Biochemist: How does an antibody grip a site where greasy helical side chains sit among acidic and basic ones? The target is a response regulatory domain-containing protein from Paenibacillus.

Target: MNILIIDDDFIIKGGVKRTLMKNFPDLNVYEASSTKEALVIMEVDHMDIILTDIIMPGMDGMTFIETYRNRFLDTQWIVMTGLSGNIYLRKAMQLGVKDYLLKPFSKSELSETISKLINSTESSN

Starting antibody Fv: VH: EVQLLESGPGLVKPSQTLSLTCTVSGGSVSDKHLRWSWIRQHPGKGLEWIGYIDSSGTTDYNPSLKSRVAMSVDTSKNQFSLTLSSVTAADTAVYYCARSLRSSFVLRIWGQGTLVTVSS VL: DIQMTQSPSSLSASVGDRVTIACRASQSVEIFLNWYQQKPGKAPKLLIYAASALYSGVPSRFSGSGSGTDFTLTISSVRPEDFATYFCQQSDSSPPTFGQGTKVDIK

Folding the sequences together gives this model.
Amino acid sequence: MNILIIDDDFIIKGGVKRTLMKNFPDLNVYEASSTKEALVIMEVDHMDIILTDIIMPGMDGMTFIETYRNRFLDTQWIVMTGLSGNIYLRKAMQLGVKDYLLKPFSKSELSETISKLINSTESSN
Amino acid sequence: EVQLLESGPGLVKPSQTLSLTCTVSGGSVSDKHLRWSWIRQHPGKGLEWIGYIDSSGTTDYNPSLKSRVAMSVDTSKNQFSLTLSSVTAADTAVYYCARSLRSSFVLRIWGQGTLVTVSS
Amino acid sequence: DIQMTQSPSSLSASVGDRVTIACRASQSVEIFLNWYQQKPGKAPKLLIYAASALYSGVPSRFSGSGSGTDFTLTISSVRPEDFATYFCQQSDSSPPTFGQGTKVDIK
């Protein structure tokens, strides 16, 4: 099972990667610092889960999901956001995002979100 | 390592149906994240994508061939197959099977190819 | 269908030459453009995907550039094993389509 972390913040991305590798040793964890880098990875490796920041240089994460979700149909999308409010949550749900993580989030919040998604994906297999 | 091998008759008479099978080793045709494609190469011409099939039986065919093409998957034999009906000399080509992700038309793994000649 | 046009259709080069092959799409394919190498009697092999990403095991003398409609494959210093036919292919939309090929011959 492959997960891709998309965030231009190396500290956040590094922390997420370490937590996932520790708590889910069977996950293959991929990293991208931009949506372009993510597309390069996604063209040759299937991603089961994408965890993306919304605010990034170039294409933002919400625009990325909107543009490419129909291209990558077997991928589950989770957003990481410092932006609270019902507008962003409504847009994410309209785009079929499975969950969100409000920054700052704890290691346990991250692990619970990912565990829920892994269990759901394995049950529908 | 994943390998693909085409098999089928090398000679087909005009108006008949061309049938080819691709045998997959080192991987599974049942992988839901993959697409299994057929591509052909005409003598002195370029490459033409014929279509794909995935593990659910979902197909997408080149509009230029759609009326004559059918594809299937045999999970018990780990194979996928192509039929092309009402062939003419224009269907003479080397036929390749190939694999990509379900989300991508990047063709990473190719079979060796098999020549099919349409002749009386 | 998105038409892919390669230029030139053929070229001659000496070992050590810099070789450049152009590929043009009839409409934007963003970065979804791939390059394949084909030697006589063999299947195509992927060289470059996503316009500029070098596929695993491909020598660094190969490079790709471009986005949108105009793309280039470059061989910085041609080796004897590089004399082959090269195809571009858009992977943006169905049906994926190929350029007509560029044959690179020894001079």

Structural biologist: Every structure and outcome here is computed rather than measured. Numbering runs sequentially along each chain, and each design is compared with the best so far, the reference.

Biochemist: Heavy-chain S103 rests against target F72, and heavy-chain V106 against target E43. Are S103E and V106H likely to strengthen binding?

Structural biologist: No, predicted binding is far weaker. No reliable pose emerges, so contacts cannot explain why.

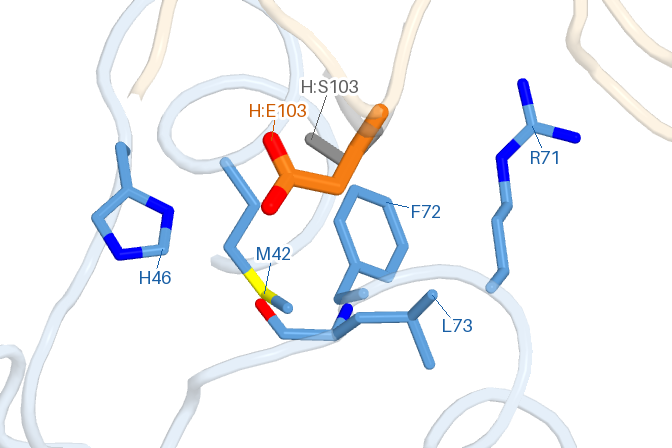
Heavy-chain S103E near target H46, R71 and F72, with the old side chain gray, the new orange and target residues blue. In every panel, a dashed line is a polar contact in that particular model; the text counts only contacts that most of the models share.

Biochemist: Light-chain E30 hydrogen-bonds to target Y68, while light-chain F32 touches target L39, E43, Y68 and R71. Do E30I and F32E strengthen or weaken the complex?

Structural biologist: They greatly weaken the modelled complex, leaving its geometry uncertain. A carboxylate replacing the ring may repel target E43.

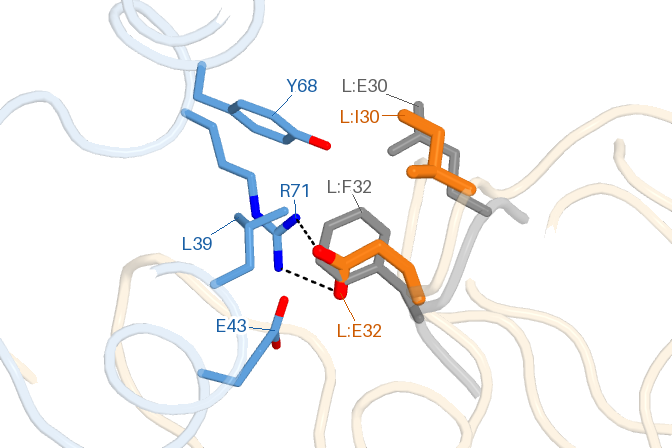
Light-chain F32E and E30I with target L39, E43, Y68 and R71.

Biochemist: The backbone of light-chain S91 hydrogen-bonds to target R71. Would you expect light-chain S91T with F32S to loosen the hold?

Structural biologist: Yes, the predicted hold loosens sharply, with no dependable pose. Serine probably cannot replace the ring's broad packing surface.

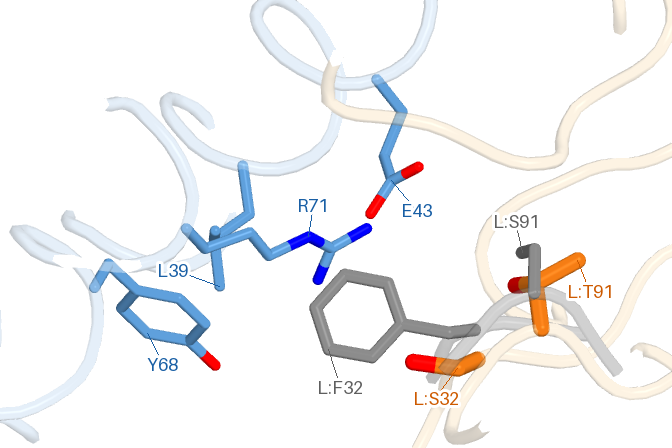
Light-chain F32S and S91T with target L39, E43, Y68 and R71.

Biochemist: Heavy-chain R108 touches target V44 and hydrogen-bonds to its backbone; light-chain A50 meets target V40. R108L with A50F: good idea or bad?

Structural biologist: Bad; computed binding drops steeply. The pose is unresolved, though phenylalanine may crowd the helix.

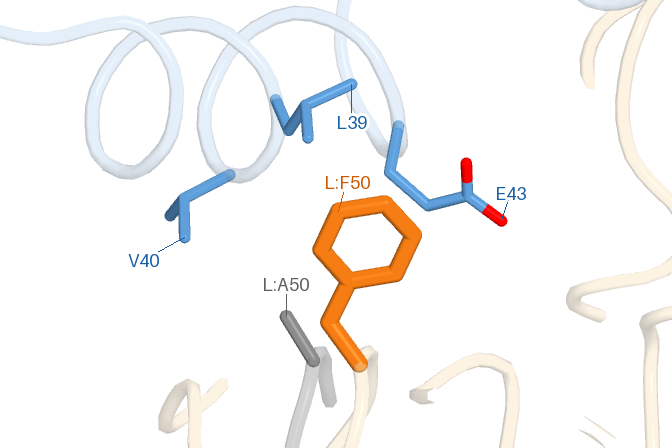
Light-chain A50F with target L39, V40 and E43.

Biochemist: Light-chain framework residue Y49 covers target V40 and V44. Are light-chain Y49L and neighbouring A50P likely to strengthen binding?

Structural biologist: No, it is predicted to weaken greatly. Both new residues touch target V40, but leucine misses V44. Light-chain E30 also loses target Y68, and light-chain F32 loses target E43, suggesting that the chain sits differently.

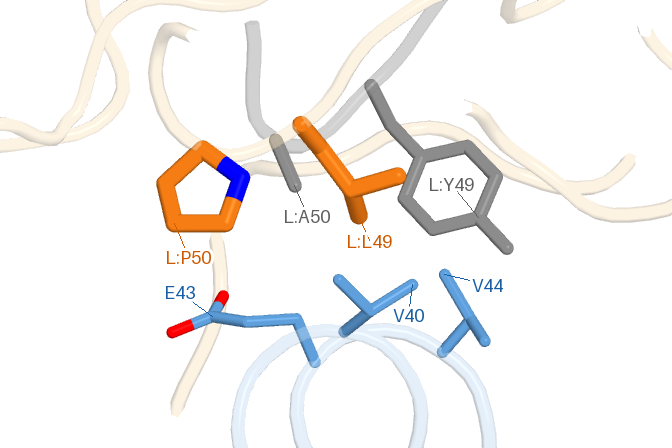
Light-chain Y49L and A50P with target V40, E43 and V44.

Biochemist: Heavy-chain L101 lies across target V44, D45 and H46. Does L101V with light-chain F32Q strengthen or weaken the complex?

Structural biologist: It weakens severely in the prediction, without a trustworthy pose. Both edits remove nonpolar surface, which may be the cost.

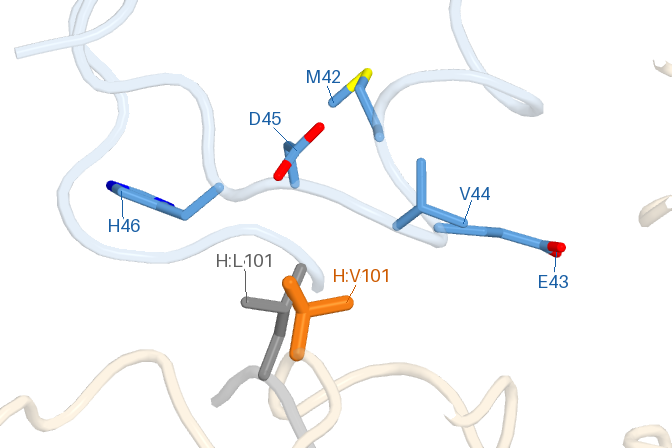
Heavy-chain L101V with target V44, D45 and H46.

Biochemist: Heavy-chain R102 forms a salt bridge with target D74, and heavy-chain S104 hydrogen-bonds to target E43's backbone. Would you expect R102K and S104A to loosen the hold?

Structural biologist: No, the predicted hold is about the same, so the reference stays. Lysine keeps the bridge, while alanine and light-chain Y49 settle against target E43, perhaps offsetting the lost hydrogen bond.

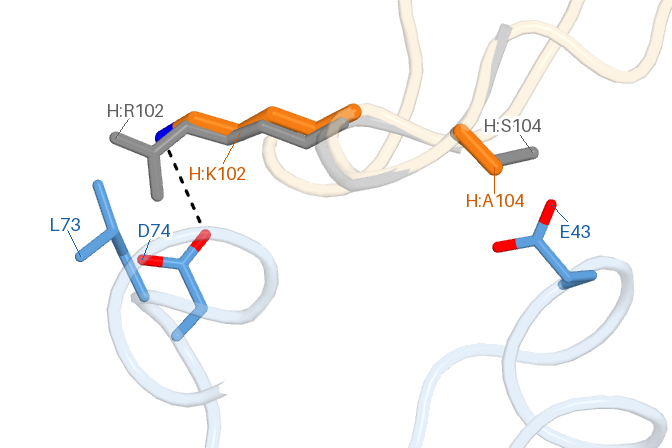
Heavy-chain R102K and S104A with target E43, L73 and D74.

Biochemist: Heavy-chain S103P and light-chain E30S alter the partners of target F72 and Y68, respectively. Good idea or bad?

Structural biologist: Bad; expected binding drops. Proline touches target R71 and F72, but the new serine only grazes target Y68, probably too short to keep that hydrogen bond.

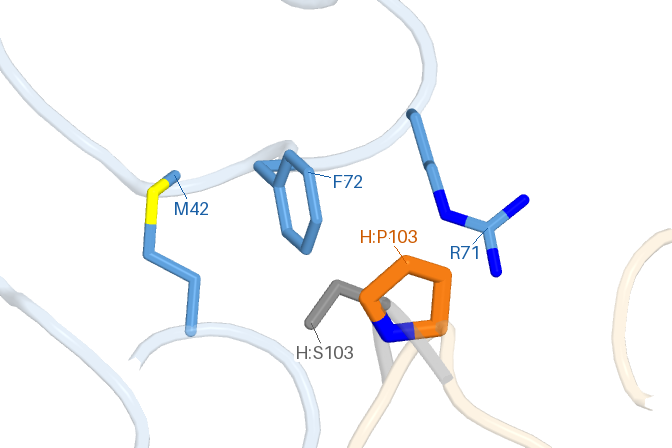
Heavy-chain S103P with target M42, R71 and F72.

Biochemist: Are heavy-chain R102Y and S103G, at the contacts with target D74 and F72, likely to strengthen binding?

Structural biologist: No, modelled binding is much weaker and the placement uncertain. Tyrosine lacks the charge for a salt bridge, and glycine may slacken the loop.

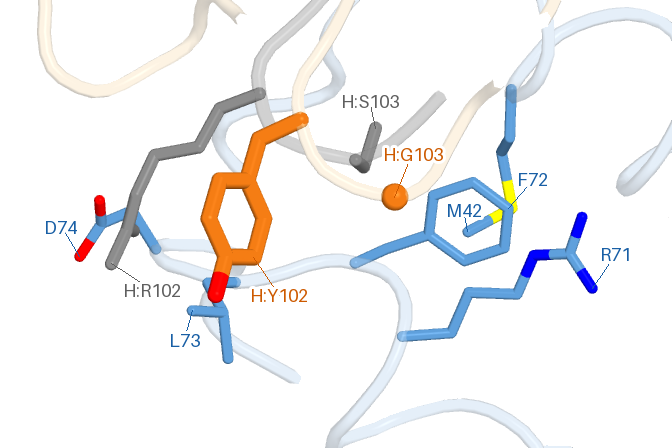
Heavy-chain R102Y and S103G with target R71, F72 and D74.

Biochemist: Heavy-chain V106 and light-chain F32 both touch target E43. Do V106H and F32Y strengthen or weaken the complex?

Structural biologist: They weaken the predicted complex greatly, and no clear pose remains. The aromatic ring survives, but larger, more polar groups may fit poorly here.

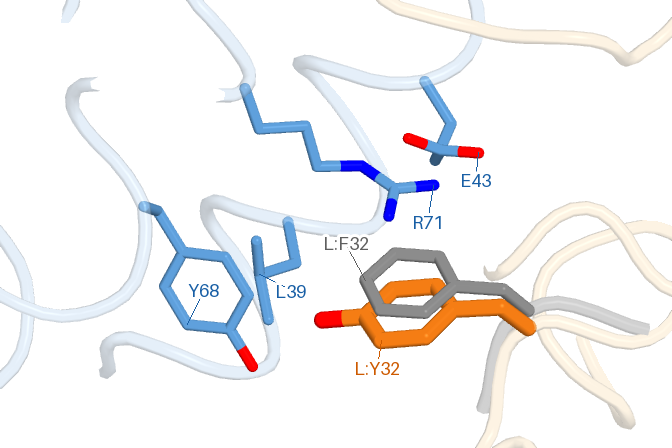
Light-chain F32Y, laid onto the earlier design's pose, with target L39, E43, Y68 and R71.

Biochemist: Would you expect heavy-chain R102K and R108Q, replacing the arginines at target D74 and V44, to loosen the hold?

Structural biologist: No, the computed hold tightens, and both edits enter the reference. Lysine keeps the salt bridge, glutamine touches target V44 without the backbone hydrogen bond, and light-chain Y49 gains target E43. Perhaps a neutral side chain suits that valine better, though neither edit appears alone.

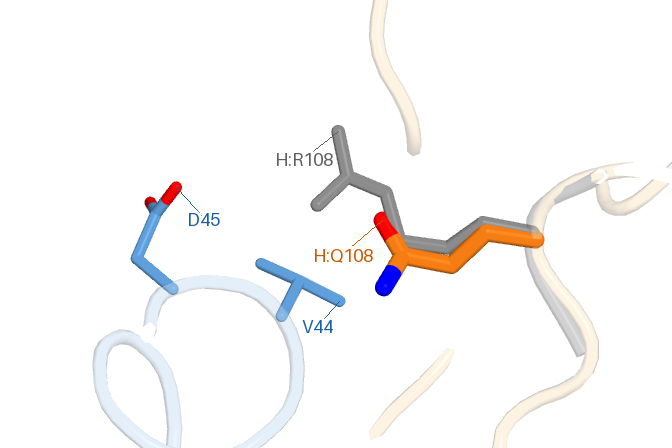
Heavy-chain R108Q with target V44 and D45.

Biochemist: Heavy-chain V106 now only brushes target E43 and V44, and light-chain S91 still bonds to target R71. V106A with S91D: good idea or bad?

Structural biologist: Bad; predicted affinity falls. Alanine skims target E43. Aspartate keeps the backbone bond and forms a salt bridge with target R71, but light-chain D92 loses its own. The new charge also sits near target E43, probably repelling it.

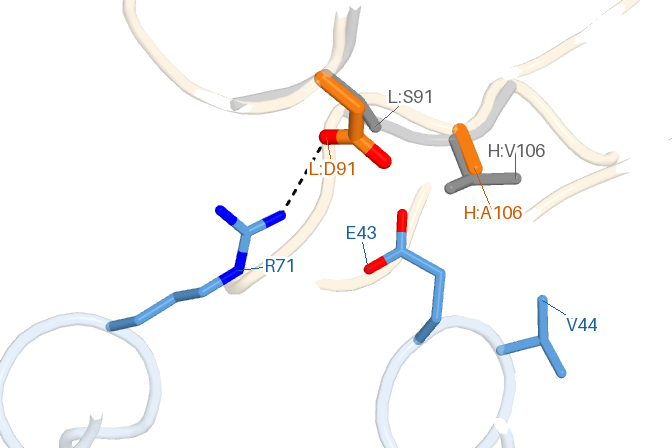
Light-chain S91D and heavy-chain V106A with target E43, V44 and R71.

Biochemist: Light-chain F32 now lies against target E43, Y68 and R71. Is F32K with heavy-chain V106Y likely to strengthen binding?

Structural biologist: No, a large loss is predicted, with no settled pose. Lysine may repel target R71, and tyrosine may be too bulky.

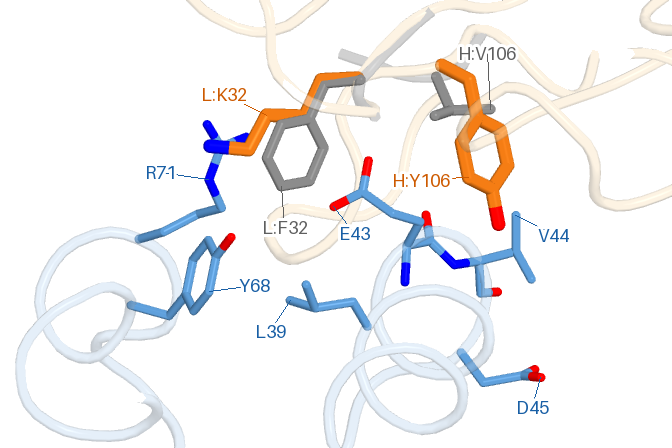
Light-chain F32K and heavy-chain V106Y, laid onto the earlier design's pose, with target E43, V44 and R71.

Biochemist: At those same contacts, does heavy-chain V106Y with light-chain F32Y strengthen or weaken the complex?

Structural biologist: The modelled complex is far weaker and its arrangement unclear. Crowding is plausible, but either tyrosine could be responsible.

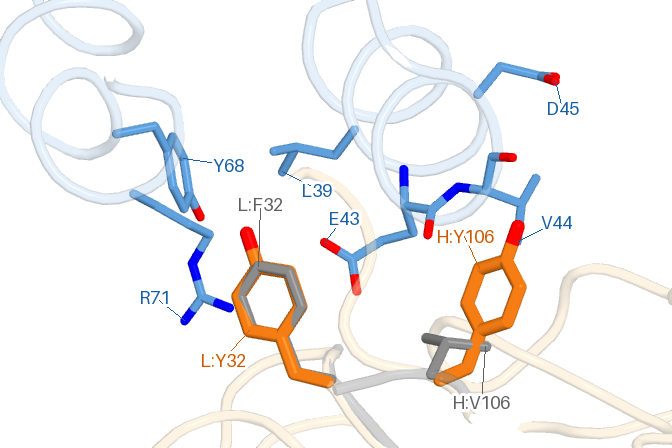
Light-chain F32Y and heavy-chain V106Y, laid onto the earlier design's pose, with target E43, V44 and Y68.

Biochemist: Would you expect heavy-chain S103Q and light-chain S91Y, replacing the serines at target F72 and R71, to loosen the hold?

Structural biologist: Yes, the predicted hold is far looser. Without a credible pose, I can only suspect that there is too little room.

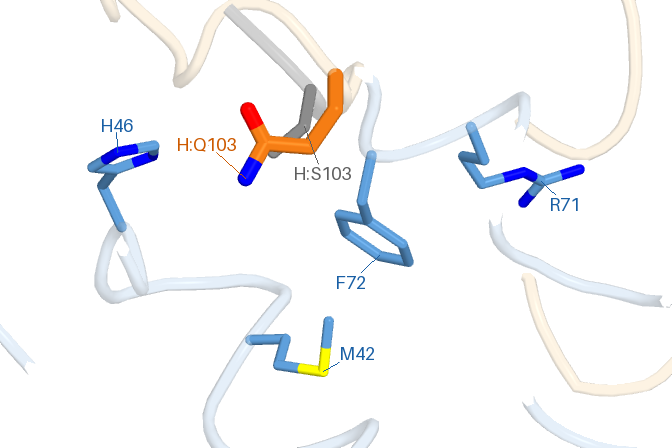
Heavy-chain S103Q with target M42, H46, R71 and F72.

Biochemist: Light-chain A53 grazes target V40, while light-chain D92 holds target R71 by a salt bridge and a backbone hydrogen bond. A53G with D92L: good idea or bad?

Structural biologist: Good; predicted affinity rises, and both edits join the reference. Glycine still grazes target V40, and leucine keeps the backbone bond without the bridge. Heavy-chain K32 and S104 gain hydrogen bonds to target N125 and E43, respectively, while light-chain Y49 leaves that glutamate. The benefit may come from this resettling, but I cannot assign it to either edit.

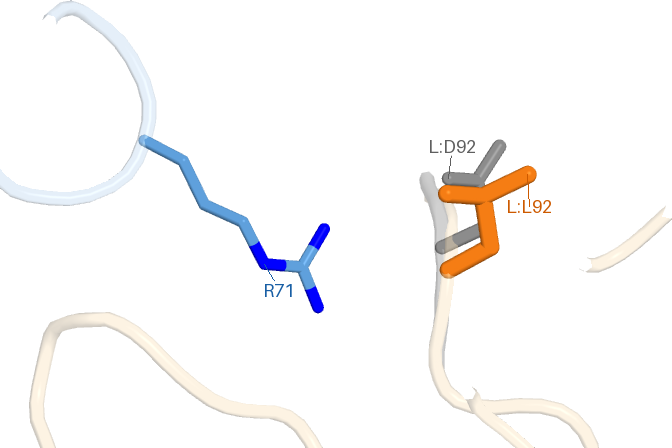
Light-chain D92L with target R71.

Biochemist: Heavy-chain S103 touches target F72, and heavy-chain S104 now bonds to both backbone and side chain of target E43. Are S103H and S104R likely to strengthen binding?

Structural biologist: No, it is predicted to weaken. Histidine meets target L73 instead, and arginine forms a salt bridge with target E43 while reaching F72 and the R71 backbone. However, light-chain F32 loses target L39 and R71, and light-chain S91 loses its hydrogen bond. The added bulk probably displaces those contacts.

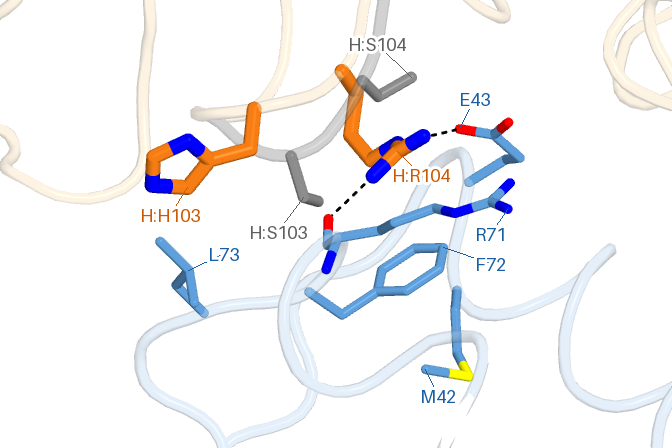
Heavy-chain S103H and S104R with target E43, R71, F72 and L73.

Biochemist: Which design is best overall?

Structural biologist: The one carrying heavy-chain R102K and R108Q with light-chain A53G and D92L. It is predicted to bind far better than the start, with a confidently modelled interface in which heavy-chain Q108 also hydrogen-bonds to target V44's backbone.

Final sequence: VH: EVQLLESGPGLVKPSQTLSLTCTVSGGSVSDKHLRWSWIRQHPGKGLEWIGYIDSSGTTDYNPSLKSRVAMSVDTSKNQFSLTLSSVTAADTAVYYCARSLKSSFVLQIWGQGTLVTVSS VL: DIQMTQSPSSLSASVGDRVTIACRASQSVEIFLNWYQQKPGKAPKLLIYAASGLYSGVPSRFSGSGSGTDFTLTISSVRPEDFATYFCQQSLSSPPTFGQGTKVDIK

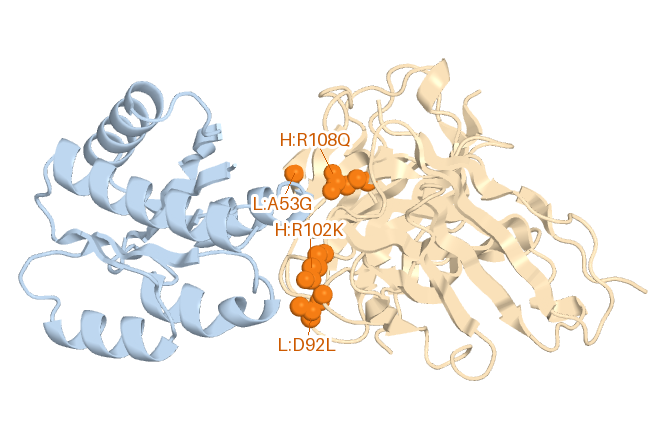
The final complex, target pale blue and binder pale orange, with side chains that differ from the start as orange spheres.

Biochemist: So what does this target want from a binder?

Structural biologist: The predictions favor nonpolar cover for its helical face: light-chain F32 across target L39, E43, Y68 and R71, light-chain Y49 and small A50 over target V40, and heavy-chain L101 along target V44 to H46. Around that, they favor a positive charge at heavy-chain 102 for target D74, small residues at heavy-chain 103 and 104, glutamine at heavy-chain 108, and a hydrogen-bond partner for target Y68 at light-chain 30. Light-chain 91 and 92 hold target R71 through their backbones, so a salt bridge there appears dispensable.

They disfavor designs that replace light-chain F32 or heavy-chain S103, enlarge heavy-chain V106, or put an acid beside target E43. Since the edits all come in pairs, each single-position preference remains an inference.